The target is a single-stranded DNA binding protein Ssb-like OB fold domain-containing protein.

Target sequence: MLSEVLSLAKINELKIGMRNVSLRAKIVELPEPRSVKTKLGYKTQVATATVEDESGKIKLTLWGKQMQKIGEGDTVEIRGGYLTEFRGELQLNVAREGEIKAIR

Starting binder sequence: GEEEDGDLSPEELFKLLDQAEGEFEEEGIYIEAVRDGLAHLVEFDPEVFSVRLVRSFLRRLRTEYGDTLNRMSPEEIVELFDEFVEENES

This is the structural model for those sequences.
Amino acid sequence: MLSEVLSLAKINELKIGMRNVSLRAKIVELPEPRSVKTKLGYKTQVATATVEDESGKIKLTLWGKQMQKIGEGDTVEIRGGYLTEFRGELQLNVAREGEIKAIR
Amino acid sequence: GEEEDGDLSPEELFKLLDQAEGEFEEEGIYIEAVRDGLAHLVEFDPEVFSVRLVRSFLRRLRTEYGDTLNRMSPEEIVELFDEFVEENES
Repeated sequence: MLSEVLSLAKINELKIGMRNVSLRAKIVELPEPRSVKTKLGYKTQVATATVEDESGKIKLTLWGKQMQKIGEGDTVEIRGGYLTEFRGELQLNVAREGEIKAIR
Repeated sequence: GEEEDGDLSPEELFKLLDQAEGEFEEEGIYIEAVRDGLAHLVEFDPEVFSVRLVRSFLRRLRTEYGDTLNRMSPEEIVELFDEFVEENES
């Protein structure tokens, strides 16, 4: 766990359980959103993007309105990121209190 | 306001989660994924989200998963909640 994060983290430094991560990376893949439908009939849209910086690539999960105004090829800046594992794969998430935005 | 067994608004859900967060954090458990997973559900079917149901779910999560919650994704939380609700419909 980094105790002296002064600015942006690098993708290869990210580990399960890290919180309050700030990151800048390029979206190199953003597939068509998929619907998450529960037995209750709830539907929302989620997409698992791949983002890349000079240190590596990581999956980034985006829900609903988080996908607005960003697209494949954009460089994004994330604040309030947190790391989880889904089906054995490390994933970056943006907390409700965080932010993702395109730079440029 | 009085407690109700009916609808639980997104704002009320977040208040409940904020109140529980301290207890989780005392055990080294961070609940961003739980918060995000449940937030994605509450806007479509608030009648399922009662204070009692959510508190019971949080208790289940703490008991069965503990600090492994720190690695679980919002999508996994949605799946667990969906199963939990089904269990409580019998």

All structures and effects on binding here are a model's predictions, not measured results.

Problem: Binder H40, in helix 2, touches target W63 and makes a backbone hydrogen bond to target Y42. R71, in helix 4, pairs its backbone with that of target E85, and E76, in helix 5, rests on target F86. How do H40F, R71K and E76A affect the predicted favourability of binding?

Solution: It is essentially unaffected, so the starting design remains the template, the best design so far. F40 keeps target W63 but loses the hydrogen bond, and A76 leaves target F86. K71 adds contact with target I16 and preserves the backbone pairing, which needs no particular side chain. Gains and losses may cancel.

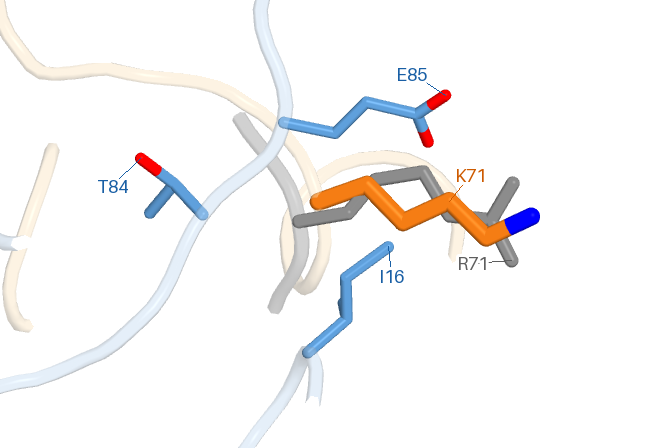
R71K beside target I16, T84 and E85, with the old side chain gray, the new one orange and target residues blue. The close-ups each come from a single predicted structure, whose polar contacts are dashed; the text follows the consensus of the predictions, so the two can differ.

Problem: In helix 2, binder E32 forms a salt bridge with target R19, and both packs against and hydrogen-bonds through the backbone to target Y82, which A33 grazes. Loop residue V48 touches target L40. Hypothetically, would E32D, A33E and V48L make binding worse or better?

Solution: Far worse, by prediction, and the template stays. The model cannot place this variant reliably, leaving no new contacts to read. A glutamate at 33 might crowd target Y82, but no single replacement can be blamed.

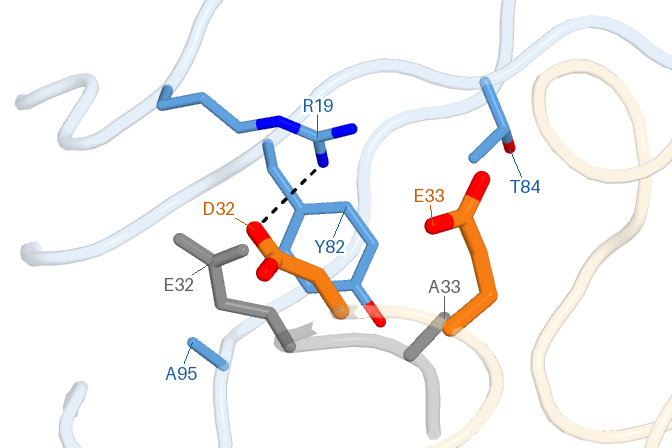
E32D and A33E with target R19, Y82, T84 and A95.

Problem: Binder E43, in helix 2, only brushes target Y42, while loop residue S73 lies against target F86. If E43I and S73E were the only differences from the template, would predicted binding remain the same?

Solution: No, it would decrease sharply, and both are discarded. No dependable complex emerges. Perhaps a longer, charged side chain at 73 fits poorly against the aromatic ring.

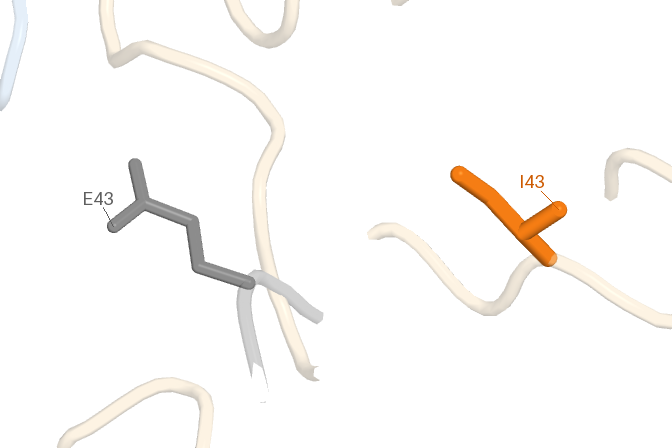
E43I laid onto the earlier design's pose, with no target residue close enough to draw.

Problem: Binder E32 pairs with target R19. In helix 5, E75 forms a salt bridge with target R34 and packs against target W63 and F86, while E86 touches target K39. Do E32R, E75G and E86K confer improved recognition of the target in the model?

Solution: No, predicted recognition worsens greatly, the binder's position becomes uncertain, and the template stands. Each replacement removes an acid facing a basic target residue, and two substitute a positive charge, so lost attraction and added repulsion are plausible causes.

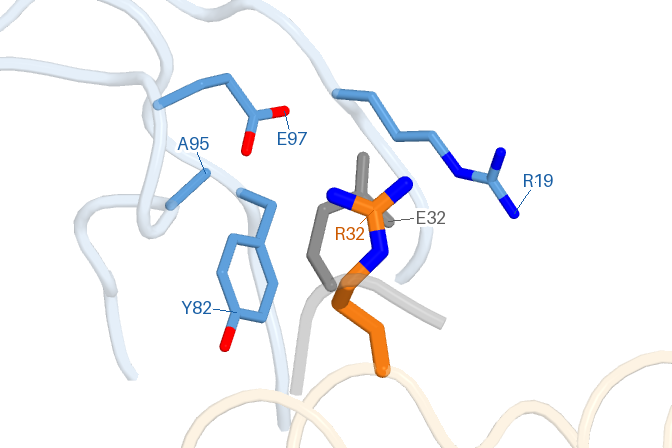
E32R with target R19, Y82, A95 and E97.

Problem: Binder N70, in helix 4, skims target I16, G17, L83 and T84. R71 pairs its backbone with target E85, and loop residue M72 grazes target T84 and E85. What do N70P, R71K and M72F do to the computed favourability of binding?

Solution: It goes down steeply, with no trustworthy placement, and none is kept. R71K is tolerated in the first variant, so suspicion falls on its neighbours. Proline or a bulky ring could distort the stretch that pairs with the target's strand.

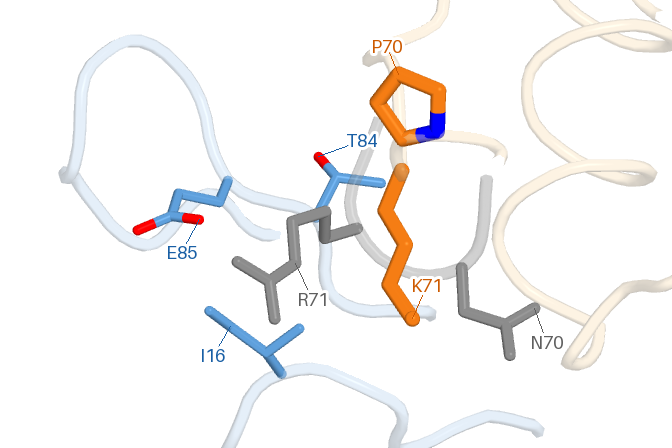
R71K and N70P with target I16, T84 and E85.

Problem: Binder M72 sits lightly against target T84 and E85, and E75 touches target R34, W63 and F86. Would M72S and E75A be expected to make this a worse binder or a better one?

Solution: Much worse, in the model, which settles on no clear arrangement; the template is unchanged. Alanine can neither form the salt bridge nor cover the rings as glutamate does, though M72S may contribute too.

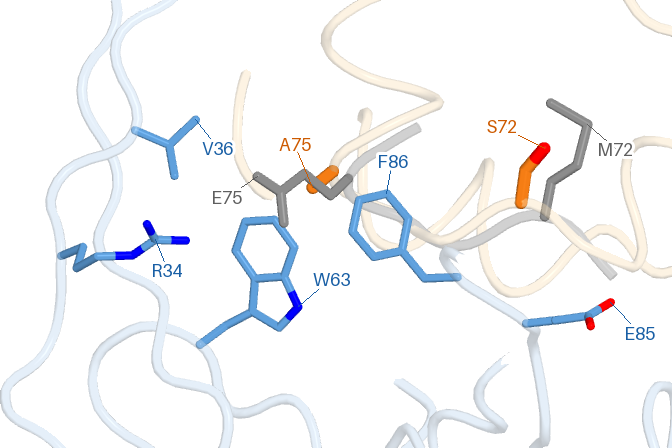
E75A and M72S with target R34, V36, W63, E85 and F86.

Problem: Binder L41, in helix 2, packs against target Y42 and makes a backbone hydrogen bond to it. E75 reaches target R34, W63 and F86. With only L41N and E75D changed, would predicted binding stay the same?

Solution: No, it would fall greatly, so the template stays. The complex is too uncertain to inspect. Aspartate keeps the charge but may lack the reach, and asparagine offers the tyrosine a poorer nonpolar surface than leucine.

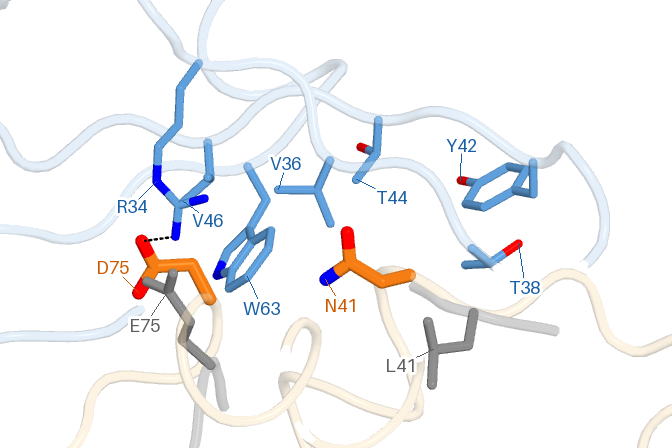
E75D and L41N with target R34, V36, T38, Y42, T44, V46 and W63.

Problem: Binder E32 engages target R19 and Y82, and F44, also in helix 2, leans on target Y42. Do E32D and F44E improve modelled recognition?

Solution: Yes, predicted recognition improves, and this variant becomes the template. D32 keeps the salt bridge and the packing, though not the backbone hydrogen bond. E44 now lies against target K43 and T44, a polar patch that may suit an acid better than a ring. Neither replacement earns the credit alone, but A33E and V48L now look the likelier causes of the second variant's decline.

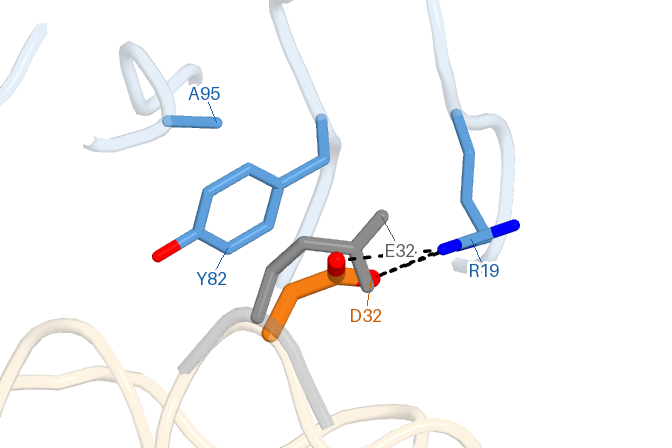
E32D with target R19, Y82 and A95.

Problem: In this template, binder E43 grazes target R96. P74, in helix 5, nestles against target W63 and N93, and E75 pairs with target R34. How does the predicted favourability of binding respond to E43W, P74K and E75D?

Solution: It drops a long way, and all are set aside. No convincing binding geometry appears. Lysine probably fits badly where compact proline meets tryptophan, and the shortened acid at 75 is again a suspect.

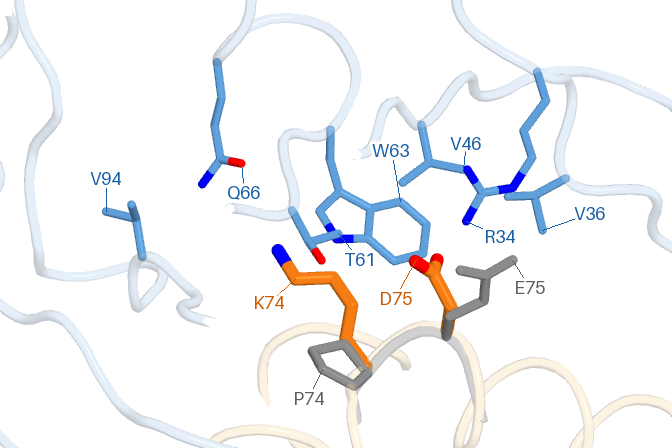
E75D and P74K laid onto the earlier design's pose, with target R34, V36, V46, T61, W63, Q66 and V94.

Problem: In helix 2, binder A33 brushes target Y82 and R35 has no lasting contact. S73 rests on target F86. Hypothetically, would A33S, R35K and S73A make binding worse or better?

Solution: Better, by prediction, and all three enter the template. K35 forms a salt bridge with target E97, A73 stays on target F86, and S33 lightly touches target Y82 and T84. The new charge pair and a small nonpolar group against the ring are both plausible contributors.

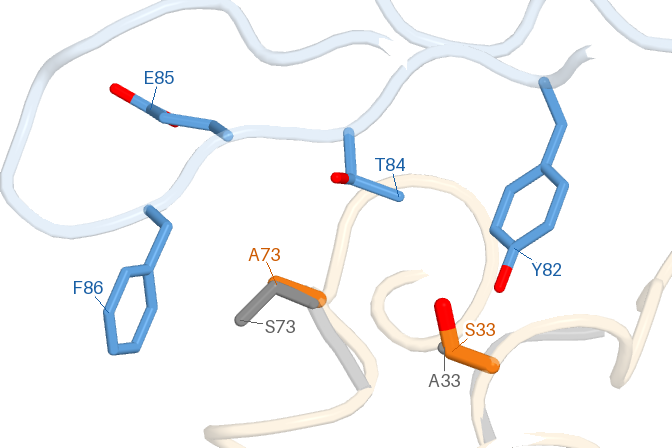
S73A and A33S with target Y82, T84, E85 and F86.

Problem: Binder F14, in helix 1, packs against target R96. D36, in helix 2, touches target Y82 and A95 and hydrogen-bonds to target Y82 and the backbone of target R96. If F14E and D36N were the only differences, would computed binding remain the same?

Solution: Yes, roughly, so the template is retained. E14 adds a salt bridge with target R96. N36 keeps the bond to target Y82 and switches its backbone partner to target V94. Binder S33 gains hydrogen bonds to target Y82, while binder R71 loses a salt bridge it has in the template with target E85. These trades seem to balance.

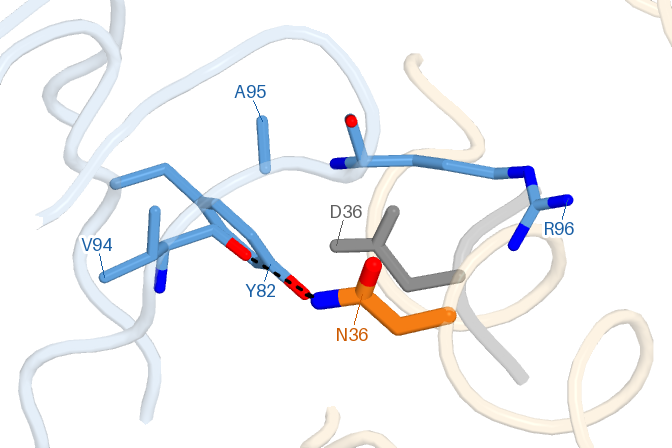
D36N with target Y82, V94, A95 and R96.

Problem: In helix 1, binder F14 lies on target R96 and E25 skims target R19. E75 contacts target R34, W63 and F86. Do F14Y, E25K and E75R confer better predicted recognition?

Solution: No, predicted recognition worsens, and the template holds. Y14 keeps its partner and K25 has none. R75 still touches target F86, but loses target W63 and brings positive charge near target R34 and R87. Repulsion in place of a salt bridge is the likeliest explanation.

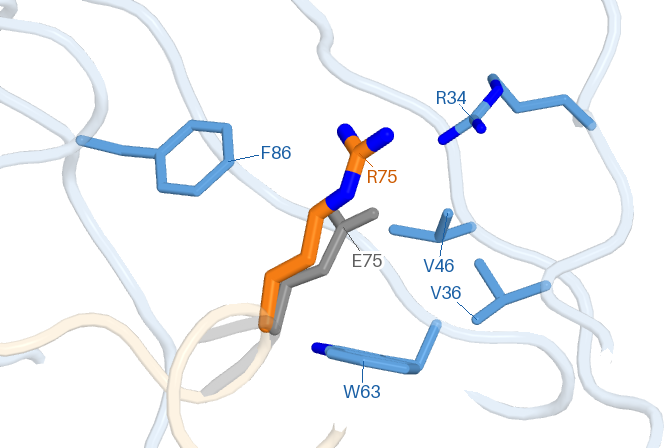
E75R with target R34, V36, V46, W63 and F86.

Problem: Binder F14 touches target R96, D36 hydrogen-bonds to target Y82 and R96, and R71 holds target E85 by both backbone pairing and a salt bridge. How is the modelled favourability of binding affected by F14L, D36G and R71F?

Solution: It hardly moves, and none is adopted. L14 still meets target R96, while G36 loses its contacts. F71 gives up the salt bridge but keeps the backbone pairing and packs against target I16 and G17. That packing, and a new hydrogen bond from binder S33 to target Y82, may compensate.

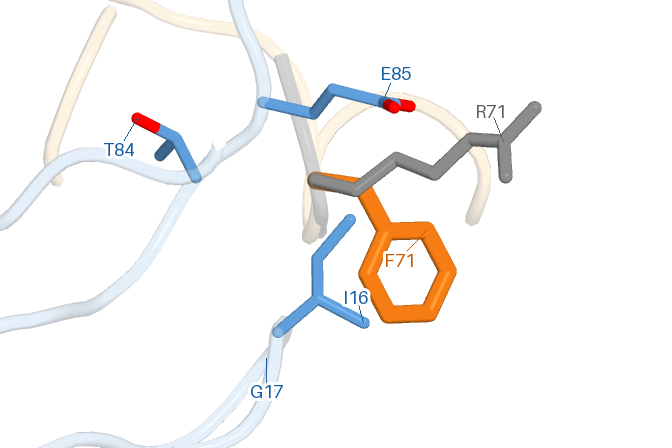
R71F with target I16, G17, T84 and E85.

Problem: Binder D32 contacts target R19 and Y82, S33 grazes target Y82 and T84, and E75 pairs with target R34. Would D32N, S33L and E75A make predicted binding worse or better?

Solution: Far worse, the model suggests, and the template stays. The binder finds no reliable position. E75A again accompanies a large decline, although leucine may also be too bulky at 33, and the effect of D32N cannot be separated.

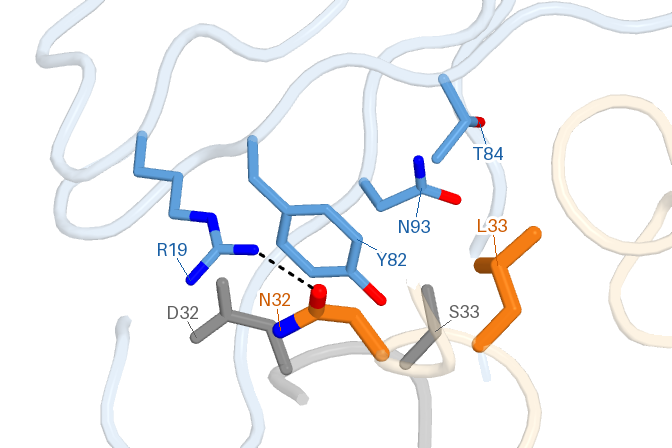
D32N and S33L with target R19, Y82, T84 and N93.

Problem: Binder M72 just reaches target T84, and P74 packs against target W63, Y82 and N93. If M72H and P74A were the only changes, would binding be expected to remain the same?

Solution: No, it is predicted to decrease greatly, and neither is kept. H72 stays marginal, near target T84 and E85, while A74 merely brushes target W63 and Y82. Binder L41 loses its packing on target Y42, though binder V48 gains target L40. Proline's ring probably fills a space that alanine cannot, but M72H may share the blame.

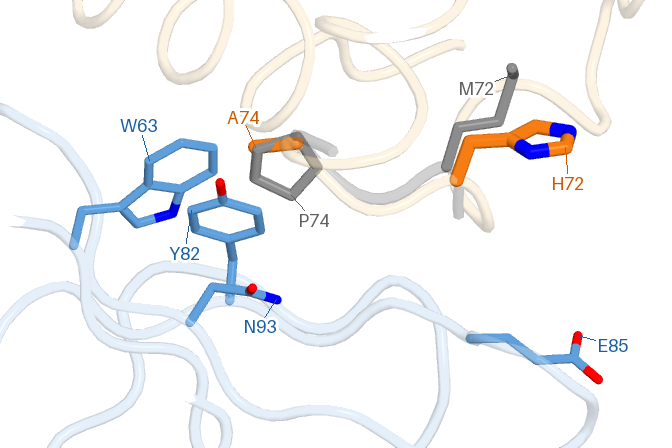
P74A and M72H with target W63, Y82, E85 and N93.

Problem: Binder D32 forms a salt bridge with target R19 and packs against target Y82, while V48 now rests on target Y42. Do D32Q and V48Q confer improved recognition in the model?

Solution: Yes, predicted recognition improves, and this variant becomes the template. Q32 gives up the salt bridge, packs against target Y82 and A95, and hydrogen-bonds to target E97. Q48 keeps the packing on target Y42 and adds side-chain and backbone hydrogen bonds to it. Glutamine's length and amide group plausibly suit both sites, so position 32 evidently need not be acidic.

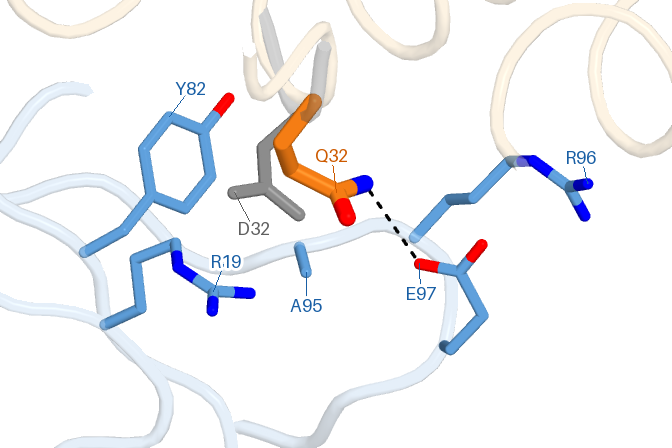
D32Q with target R19, Y82, A95, R96 and E97.

This variant is the best overall, carrying E32Q, A33S, R35K, F44E, V48Q and S73A relative to the start. It is predicted to bind far better than the starting design, with a confidently modelled interface.

Final binder sequence: GEEEDGDLSPEELFKLLDQAEGEFEEEGIYIQSVKDGLAHLVEEDPEQFSVRLVRSFLRRLRTEYGDTLNRMAPEEIVELFDEFVEENES

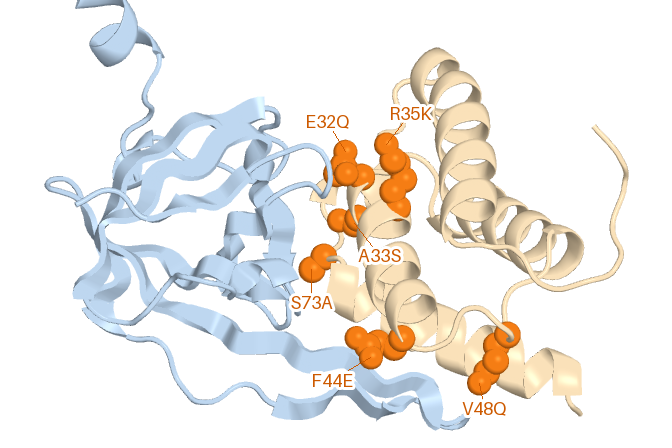
The whole final complex, with the target pale blue, the binder pale orange and side chains that differ from the start as orange spheres.

What does this target want from a binder? Above all, the predictions favour keeping P74 against target W63 and N93, and E75 reaching target R34, W63 and F86. Every variant that alters either fares worse, though always alongside other replacements. Nearby, they favour a small residue at 73 against target F86 and backbone pairing between position 71 and target E85. Binder acids E79 and E86 complement target R87 and K39.

Along helix 2 and the following loop, the predictions favour glutamine at 32 and lysine at 35 facing target E97, a small residue at 33, glutamate at 44 beside target K43 and T44, and leucine at 41 and glutamine at 48 against target Y42. Positions 14, 36, 40 and 76 and the side chain at 71 appear more forgiving. The modelled results argue against bulk at 33 or 73, positive charge facing the target's arginines, a shorter side chain at 75, and disturbing the stretch around N70 and M72.